Design review of a minibinder against 8-oxo-dGTP diphosphatase

The starting design was an 88-residue minibinder that laid its third and fourth helices against 8-oxo-dGTP diphosphatase from Pseudomonadota. All structures and binding outcomes here were computed, with no affinity measurements behind them.

Target sequence: MTIHVVAGALVDDSRVLLAQRKPDAHLGGLWEFPGGKVEPGEDAGSALKRELSEEIGILVVNAEPLLAHTHHYPDKSVLLDVWTVTQWEGEPHGREGQRLAWVAAPEIPDWPLPAADAPVVAKLIASLEAKA

Starting design: SEEEQRILERIFKRVKGEKYAPRLKALAELARKDEEFWEIFITVMRLLLEKGSSPRYRWFAKSFVEWFAEKFGLSKEEKRELLEVLLQ

Computed backbone of the complex, before any changes:
């Protein structure tokens, strides 16, 4: 069974927003890009907008695909579909009680993230360096 | 590119032991088959040069090895060898 998950890497002046997973969640305490499951009948862009509004209170204005890849766990597979978000309305805040942190992109590997995120982080760093 | 070439040359010089350089070269050639994958691979190599001694980078490198191994169907032994190369 493959679960489609979208996530948004919000970029502001070469800093990227990370959200800390709640302690009682799967992989609690790790940092991640905010996002969630795509619902039946929903496209990825719509899911991204909905999840980011629900989790951090923003309205996405501009987002582009960054990297999508499938990560295999013992009991399920996850299609992790990450988008770069460069324009939004509102101030990001943890609407579900999660902590948020703005992290310089090259420093992200120093933060505790899930295993599935490493190639996304590498791609994000490469993308931001190409634009500089 | 010239920057990518310099990164690879510095990584090859950093790799200890004669057995690891051919293995890293083979991995680099495999990565060249896909532009997006190459971009990710070369970025990880650069991060190794910059952050290789950081305790948290070791976790990051392990995560990358899992992704790389899945893409190319590496065995458990090949995964272990790749990780040894990255974390010397």
């Amino acid at each position: 069974m493959t679960i489609h998950v979208v996530a948004g890497a919000l970029v502001d002046d070469s800093r990227v927003l990370l959200a800390q997973r709640k302690p009682d969640a799967h992989l609690g305490g790790l940092w991640e890009f905010p996002g969630g499951k795509v619902e039946p009948g929903e496209d990825a862009g719509s899911a991204l907008k909905r999840e980011l509004s629900e989790e951090i209170g923003i309205l996405v204005v501009n987002a582009e695909p960054l990297l999508a890849h499938t990560h295999h766990y013992p009991d399920k597979s996850v299609l992790l579909d990450v988008w770069t978000v460069t324009q939004w309305e509102g101030e990001p805040h943890g609407r579900e009680g999660q902590r948020l942190a703005w992290v310089a992109a090259p420093e992200i590997p120093d933060w505790p993230l899930p295993a599935a995120d490493a190639p996304v982080v590498a791609k994000l760093i490469a993308s931001l360096e190409a634009k500089a | 590119s010239e920057e990518e070439q310099r990164i690879l040359e510095r990584i090859f010089k950093r790799v200890k032991g004669e057995k690891y350089a051919p293995r890293l070269k083979a991995l680099a050639e495999l990565a060249r088959k896909d532009e997006e994958f190459w971009e990710i691979f070369i970025t990880v190599m650069r991060l190794l040069l910059e952050k290789g001694s950081s305790p948290r980078y070791r976790w990051f490198a392990k995560s990358f090895v899992e992704w790389f191994a899945e893409k190319f169907g590496l065995s458990k032994e090949e995964k272990r060898e790749l990780l040894e190369v990255l974390l010397q």

On the binder's helix 3, I40, T43 and L47 rested against target L67, A122, K123 and I125. Binder E36 and E39 formed salt bridges with target K123, R46 with E129, and K51 with D110. On helix 4, F60 lay against target P109, A118 and V121, W67 met H69 and P119, and E70 hydrogen-bonded to H72. Each step edited the incumbent, the best design so far, and was compared with it.

Step 1 made E36W and L47Y, and predicted binding was weaker. Binder E36 had touched target L67 and paired with K123, while L47 had rested on I125. The variant had no reliable pose, so its contacts were unknown. Lost charge pairing or crowding by either ring could have been responsible.

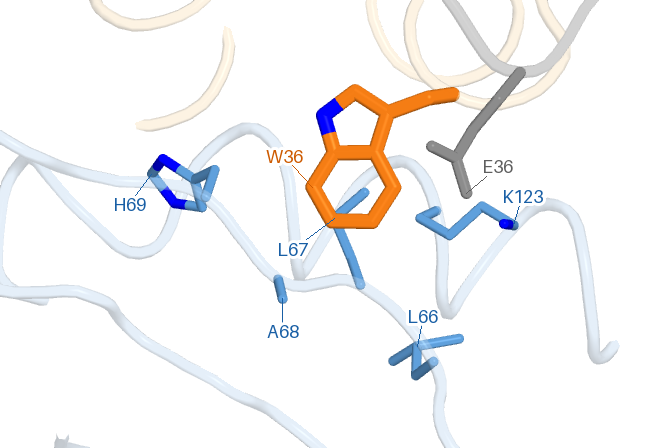
E36W, overlaid on the earlier pose near target L67 and K123, with the old side chain gray, the new one orange and target residues blue. Each close-up shows one of several predicted models, with close polar atoms joined by dashes; the text goes by what most predictions agree on, which may be fewer bonds.

Step 2 combined E39H and R56Y, which decreased predicted affinity. Binder E39 had lain against target K123 and A126, and R56 had contacted P112 and hydrogen-bonded to the D110 backbone. No dependable pose emerged, but a mostly neutral histidine would be a poor substitute in E39's salt bridge, and tyrosine lacks arginine's flexible reach.

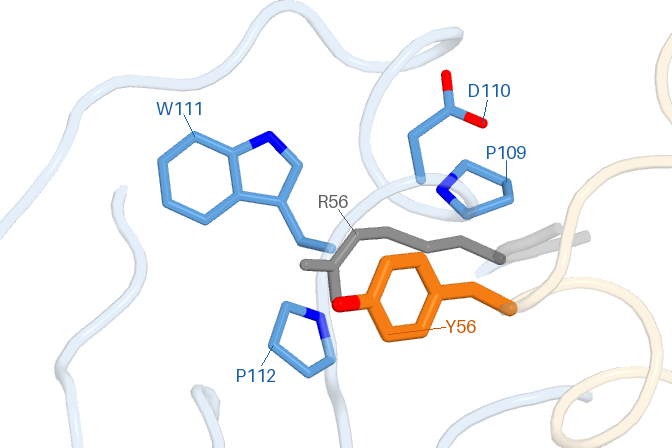
R56Y beside target D110 and P112.

With I40K and L47F in step 3, predicted affinity fell sharply. The binder could not be placed with confidence. I40 had nestled against target L67 and K123, so lysine there may have put a charge on a nonpolar surface beside a like charge. Phenylalanine may also have fitted poorly by target I125.

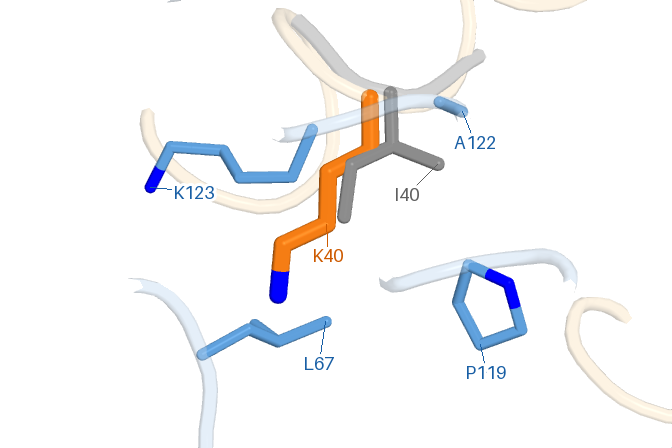
I40K, overlaid on the earlier pose among target L67, P119, A122 and K123.

Step 4 tried E39D, R56Y and W67T, and predicted binding was much weaker. Again the pose was uncertain. Aspartate kept the charge of binder E39 but shortened its reach toward target K123, and threonine offered far less surface than the ring that had covered target H69 and P119. Their effects could not be separated from that of R56Y.

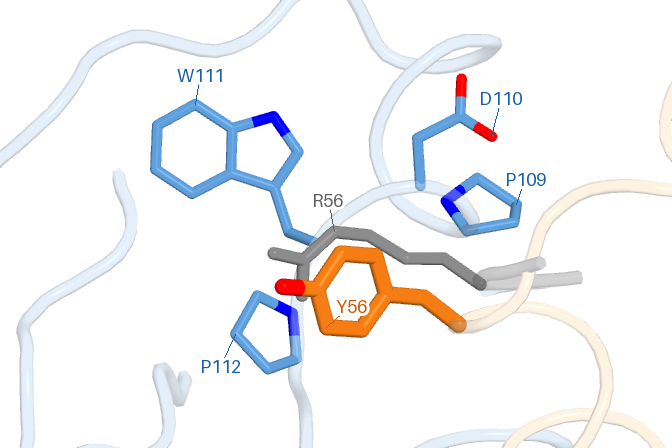
R56Y next to target P109, D110, W111 and P112.

Step 5 introduced Y57F and W59H, and predicted affinity increased. Binder F57 grazed target P109, as the tyrosine had, and also brushed D110. H59 only skimmed target L113, where the tryptophan had packed, and binder L47 slipped off target I125. These thinner contacts did not explain the gain. Both edits entered the incumbent.

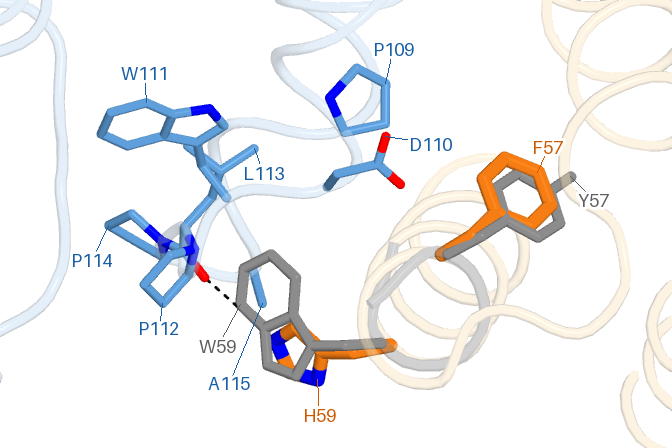
W59H and Y57F along the target stretch from P109 to A115.

Step 6, S63N alone, left predicted affinity essentially unchanged. Asparagine sat on target A115 as serine had, although binder T43 lost touch with target A122. The site apparently accepted a slightly larger polar residue without benefit, and serine stayed.

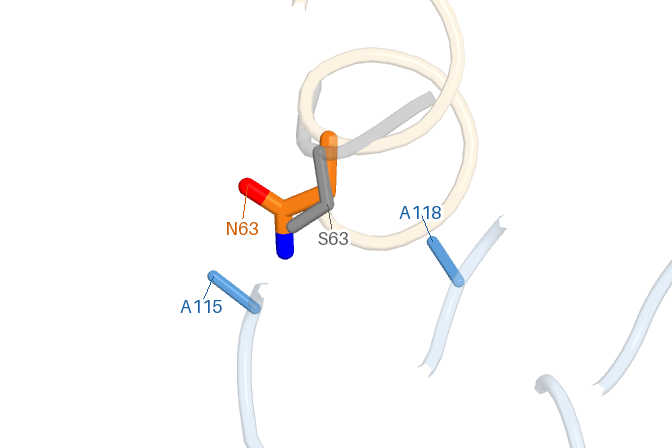
S63N beside target A115 and A118.

Step 7 paired L47F with S63M, and predicted binding weakened greatly. Binder L47 had been lightly touching target P109 and I125, and S63 had sat on A115. Both replacements added bulk and may have held the helices off the target, though there was no trustworthy pose to confirm it.

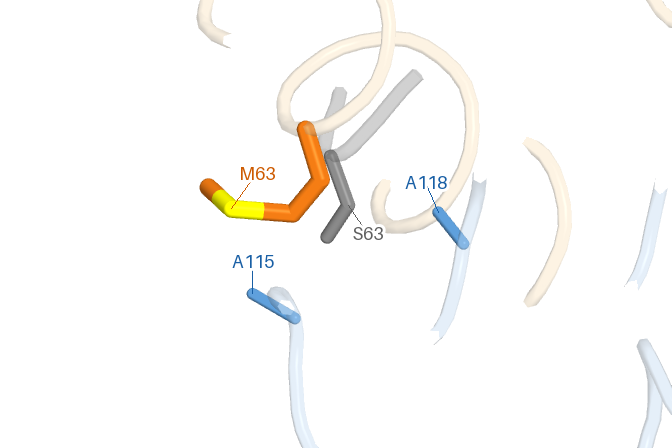
S63M near target A115 and A118.

After E4A and W67Y in step 8, predicted binding was stronger. Binder position 4, on helix 1, had no lasting target contact in either form. Y67 kept the tryptophan's contacts with target H69 and P119, suggesting that a smaller aromatic ring sufficed. Alanine might have stabilized its helix, but neither edit was tested alone. Both were carried forward.

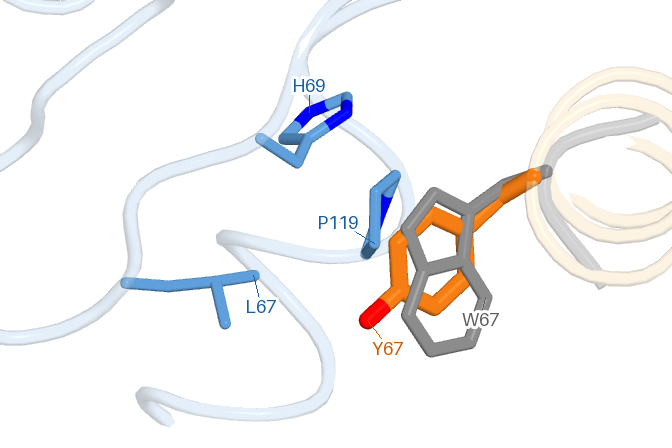
W67Y by target L67, H69 and P119.

Step 9 made E36Y and F60I, for a large decrease in predicted affinity. The variant had no well-defined pose. Tyrosine removed the charge that binder E36 had offered target K123, and isoleucine probably could not span target P109, A118 and V121 as the flat ring of F60 had.

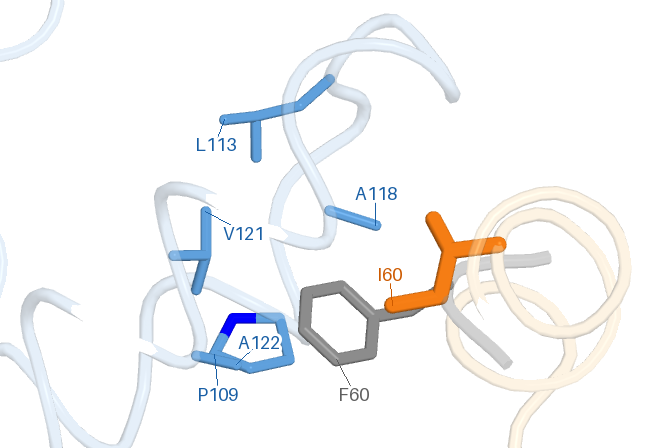
F60I facing target P109, A118 and V121.

Step 10 brought R46K, R56K and V65A, and predicted affinity rose. Binder K46 preserved the salt bridge to target E129. K56 stayed on target D110 but gave up the arginine's contacts with W111 and P112, and position 65 remained off the interface. Meanwhile binder L47 settled onto target P109 and I125, and K51 gained a salt bridge to E107. Closer seating of helix 3 may have explained the gain. All three edits joined the incumbent.

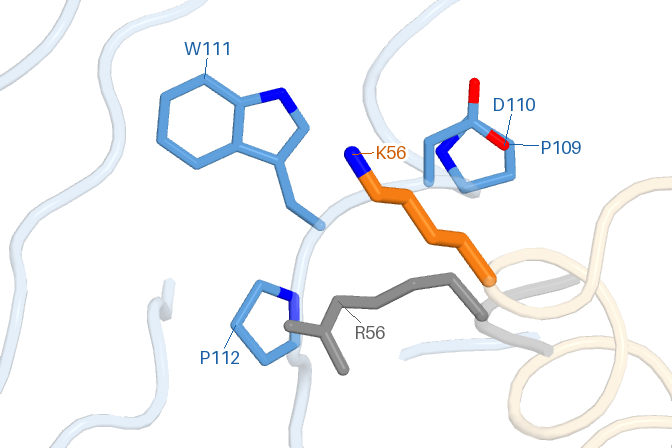
R56K alongside target D110, W111 and P112.

Step 11 applied S63N to this newer incumbent, and predicted binding was about the same. The contact with target A115 persisted. Binder T43 picked up target A126, while L47 left P109 and H59 lost a hydrogen bond it had by then formed with the L113 backbone. Serine was retained.

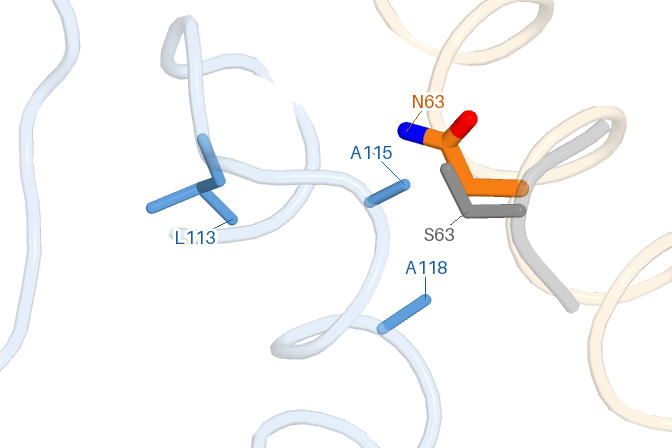
S63N with target L113, A115 and A118.

Step 12 combined V44P and S63G, and predicted affinity dropped steeply. Proline lost the valine's faint contact with target A122, and glycine only grazed A115 and A118. Binder E39 also came away from target K123 and A126, and L47 from I125. Proline lacks the backbone hydrogen a helix needs and glycine makes the chain flexible, so the pair may have unsettled both binding helices.

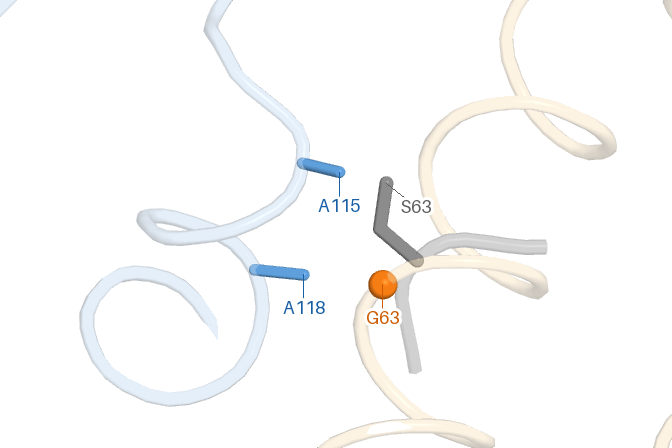
S63G opposite target A115 and A118.

T43I and Y67L, in step 13, made predicted binding far weaker. Binder I43 kept target A122 but traded I125 for A126. The leucine at binder position 67 kept target P119 but left H69 for H71 and A116. Packing also vanished between binder E39 and target K123, L47 and P109, and K51 and D110. The new hydrophobic contacts apparently did not make up for a shifted fit.

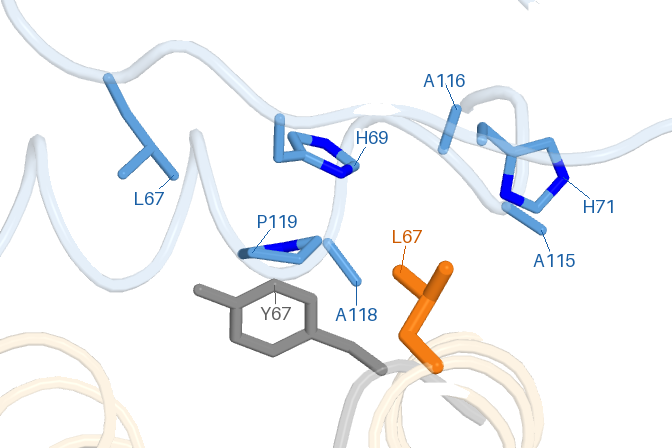
Y67L among target H69, H71, A116 and P119.

Step 14 made the single edit L48S, which increased predicted affinity. Neither residue at this helix 3 position held a steady target contact. Elsewhere, binder I40 gained target A122 and K51 lost its salt bridge to E107. The benefit was presumably indirect, perhaps from altered packing within the binder. This variant became the incumbent.

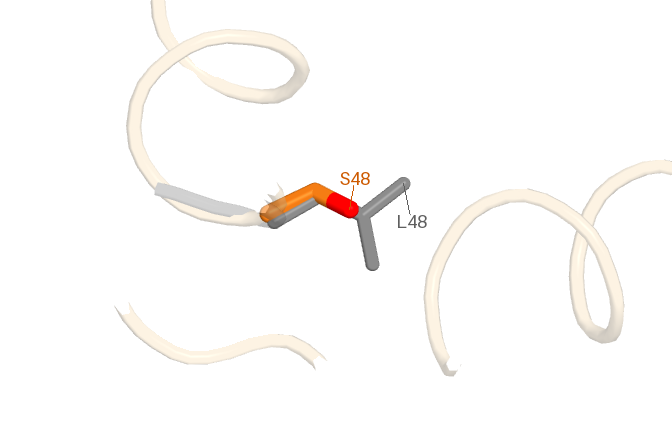
L48S, with no target residue near enough to be drawn.

Step 15 tried I40Q, K46H and L47F, and predicted affinity decreased greatly. No reliable pose was found. Binder I40 had been packed among target L67, P119, A122 and K123, a largely nonpolar setting likely to suit glutamine poorly. Histidine put the salt bridge to target E129 at risk, and phenylalanine again enlarged the side chain by P109 and I125.

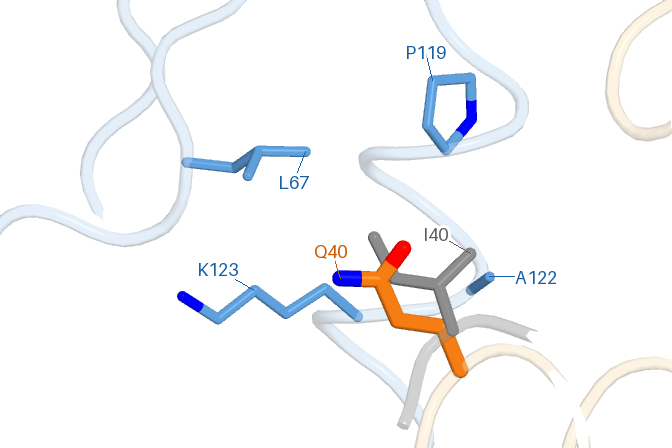
I40Q amid target L67, P119, A122 and K123.

With K56R, Y67W and E70Q in step 16, predicted binding was weaker. Binder R56 touched target D110 just as lysine had. W67 reached target P119 but, unlike in the starting design, missed H69, and Q70 lay on H72 without the glutamate's hydrogen bond. Those losses may have outweighed a regained salt bridge between binder E39 and target K123.

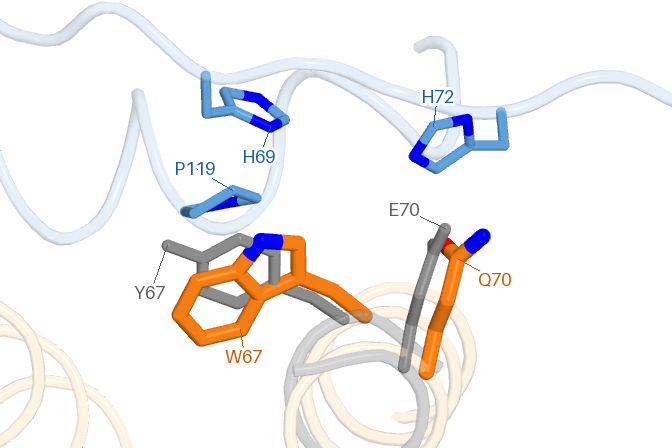
Y67W and E70Q near target H69, H72 and P119.

Step 17 paired V44A with E70Q, and predicted affinity declined. Alanine lost the light touch on target A122, and binder E39 exchanged packing on target K123 for a salt bridge. Q70 again lacked the hydrogen bond to target H72. That repeated loss suggested that the histidine preferred a charged acceptor, although E70Q was never isolated.

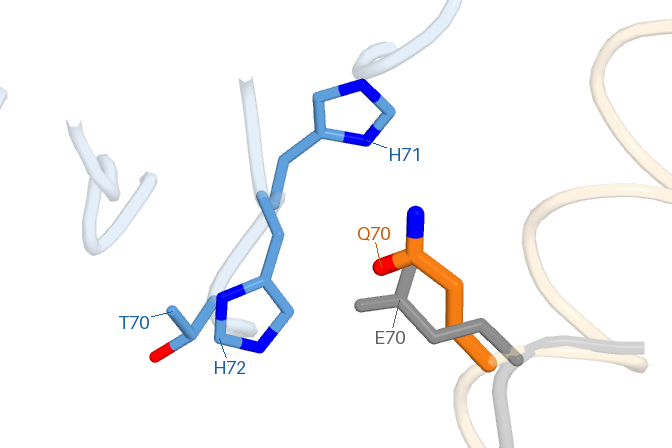
E70Q beside target T70, H71 and H72.

The best design was the incumbent from step 14, carrying E4A, R46K, L48S, R56K, Y57F, W59H, V65A and W67Y. Its modelled interface was confident, and its predicted binding was much stronger than that of the starting design.

Final design: SEEAQRILERIFKRVKGEKYAPRLKALAELARKDEEFWEIFITVMKLSLEKGSSPKFRHFAKSFAEYFAEKFGLSKEEKRELLEVLLQ

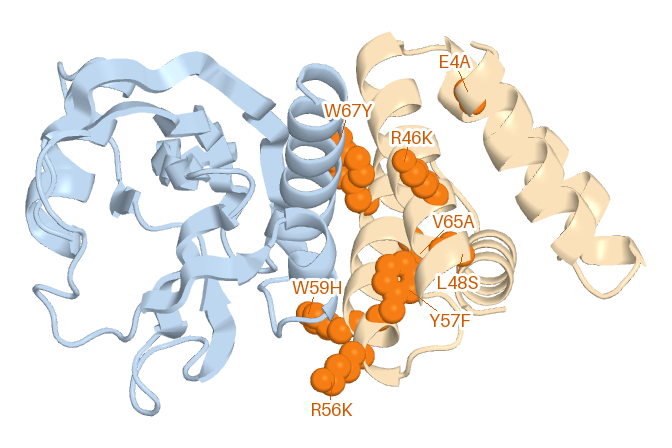
The final complex, with the target pale blue, the binder pale orange and side chains that differ from the start as orange spheres.

The predictions favored a closely fitted nonpolar center: binder I40 against target L67, P119, A122 and K123, T43 against A122 and I125, L47 against P109 and I125, and F60 across P109, A118 and V121. They favored an aromatic ring at binder position 67, with tyrosine covering target H69 and P119, and a small polar residue at 63, where serine and asparagine served about equally on target A115.

Around that center, the favored design kept acids at binder 36 and 39 by target K123 and at 70 for the hydrogen bond to H72. Its lysines faced target E129 from position 46 and D110 from 51 and 56, while F57 rested on P109 and H59 bonded to the L113 backbone. Serine was preferred to leucine at binder 48, away from direct contact.

The predictions argued against aromatic rings at binder 36 or 47, lysine or glutamine at 40, loss of the ring at 60 or 67, glutamine at 70, and helix breakers in either binding helix. Each of those warnings came from combined edits, so they were firmer for the combinations than for any single position.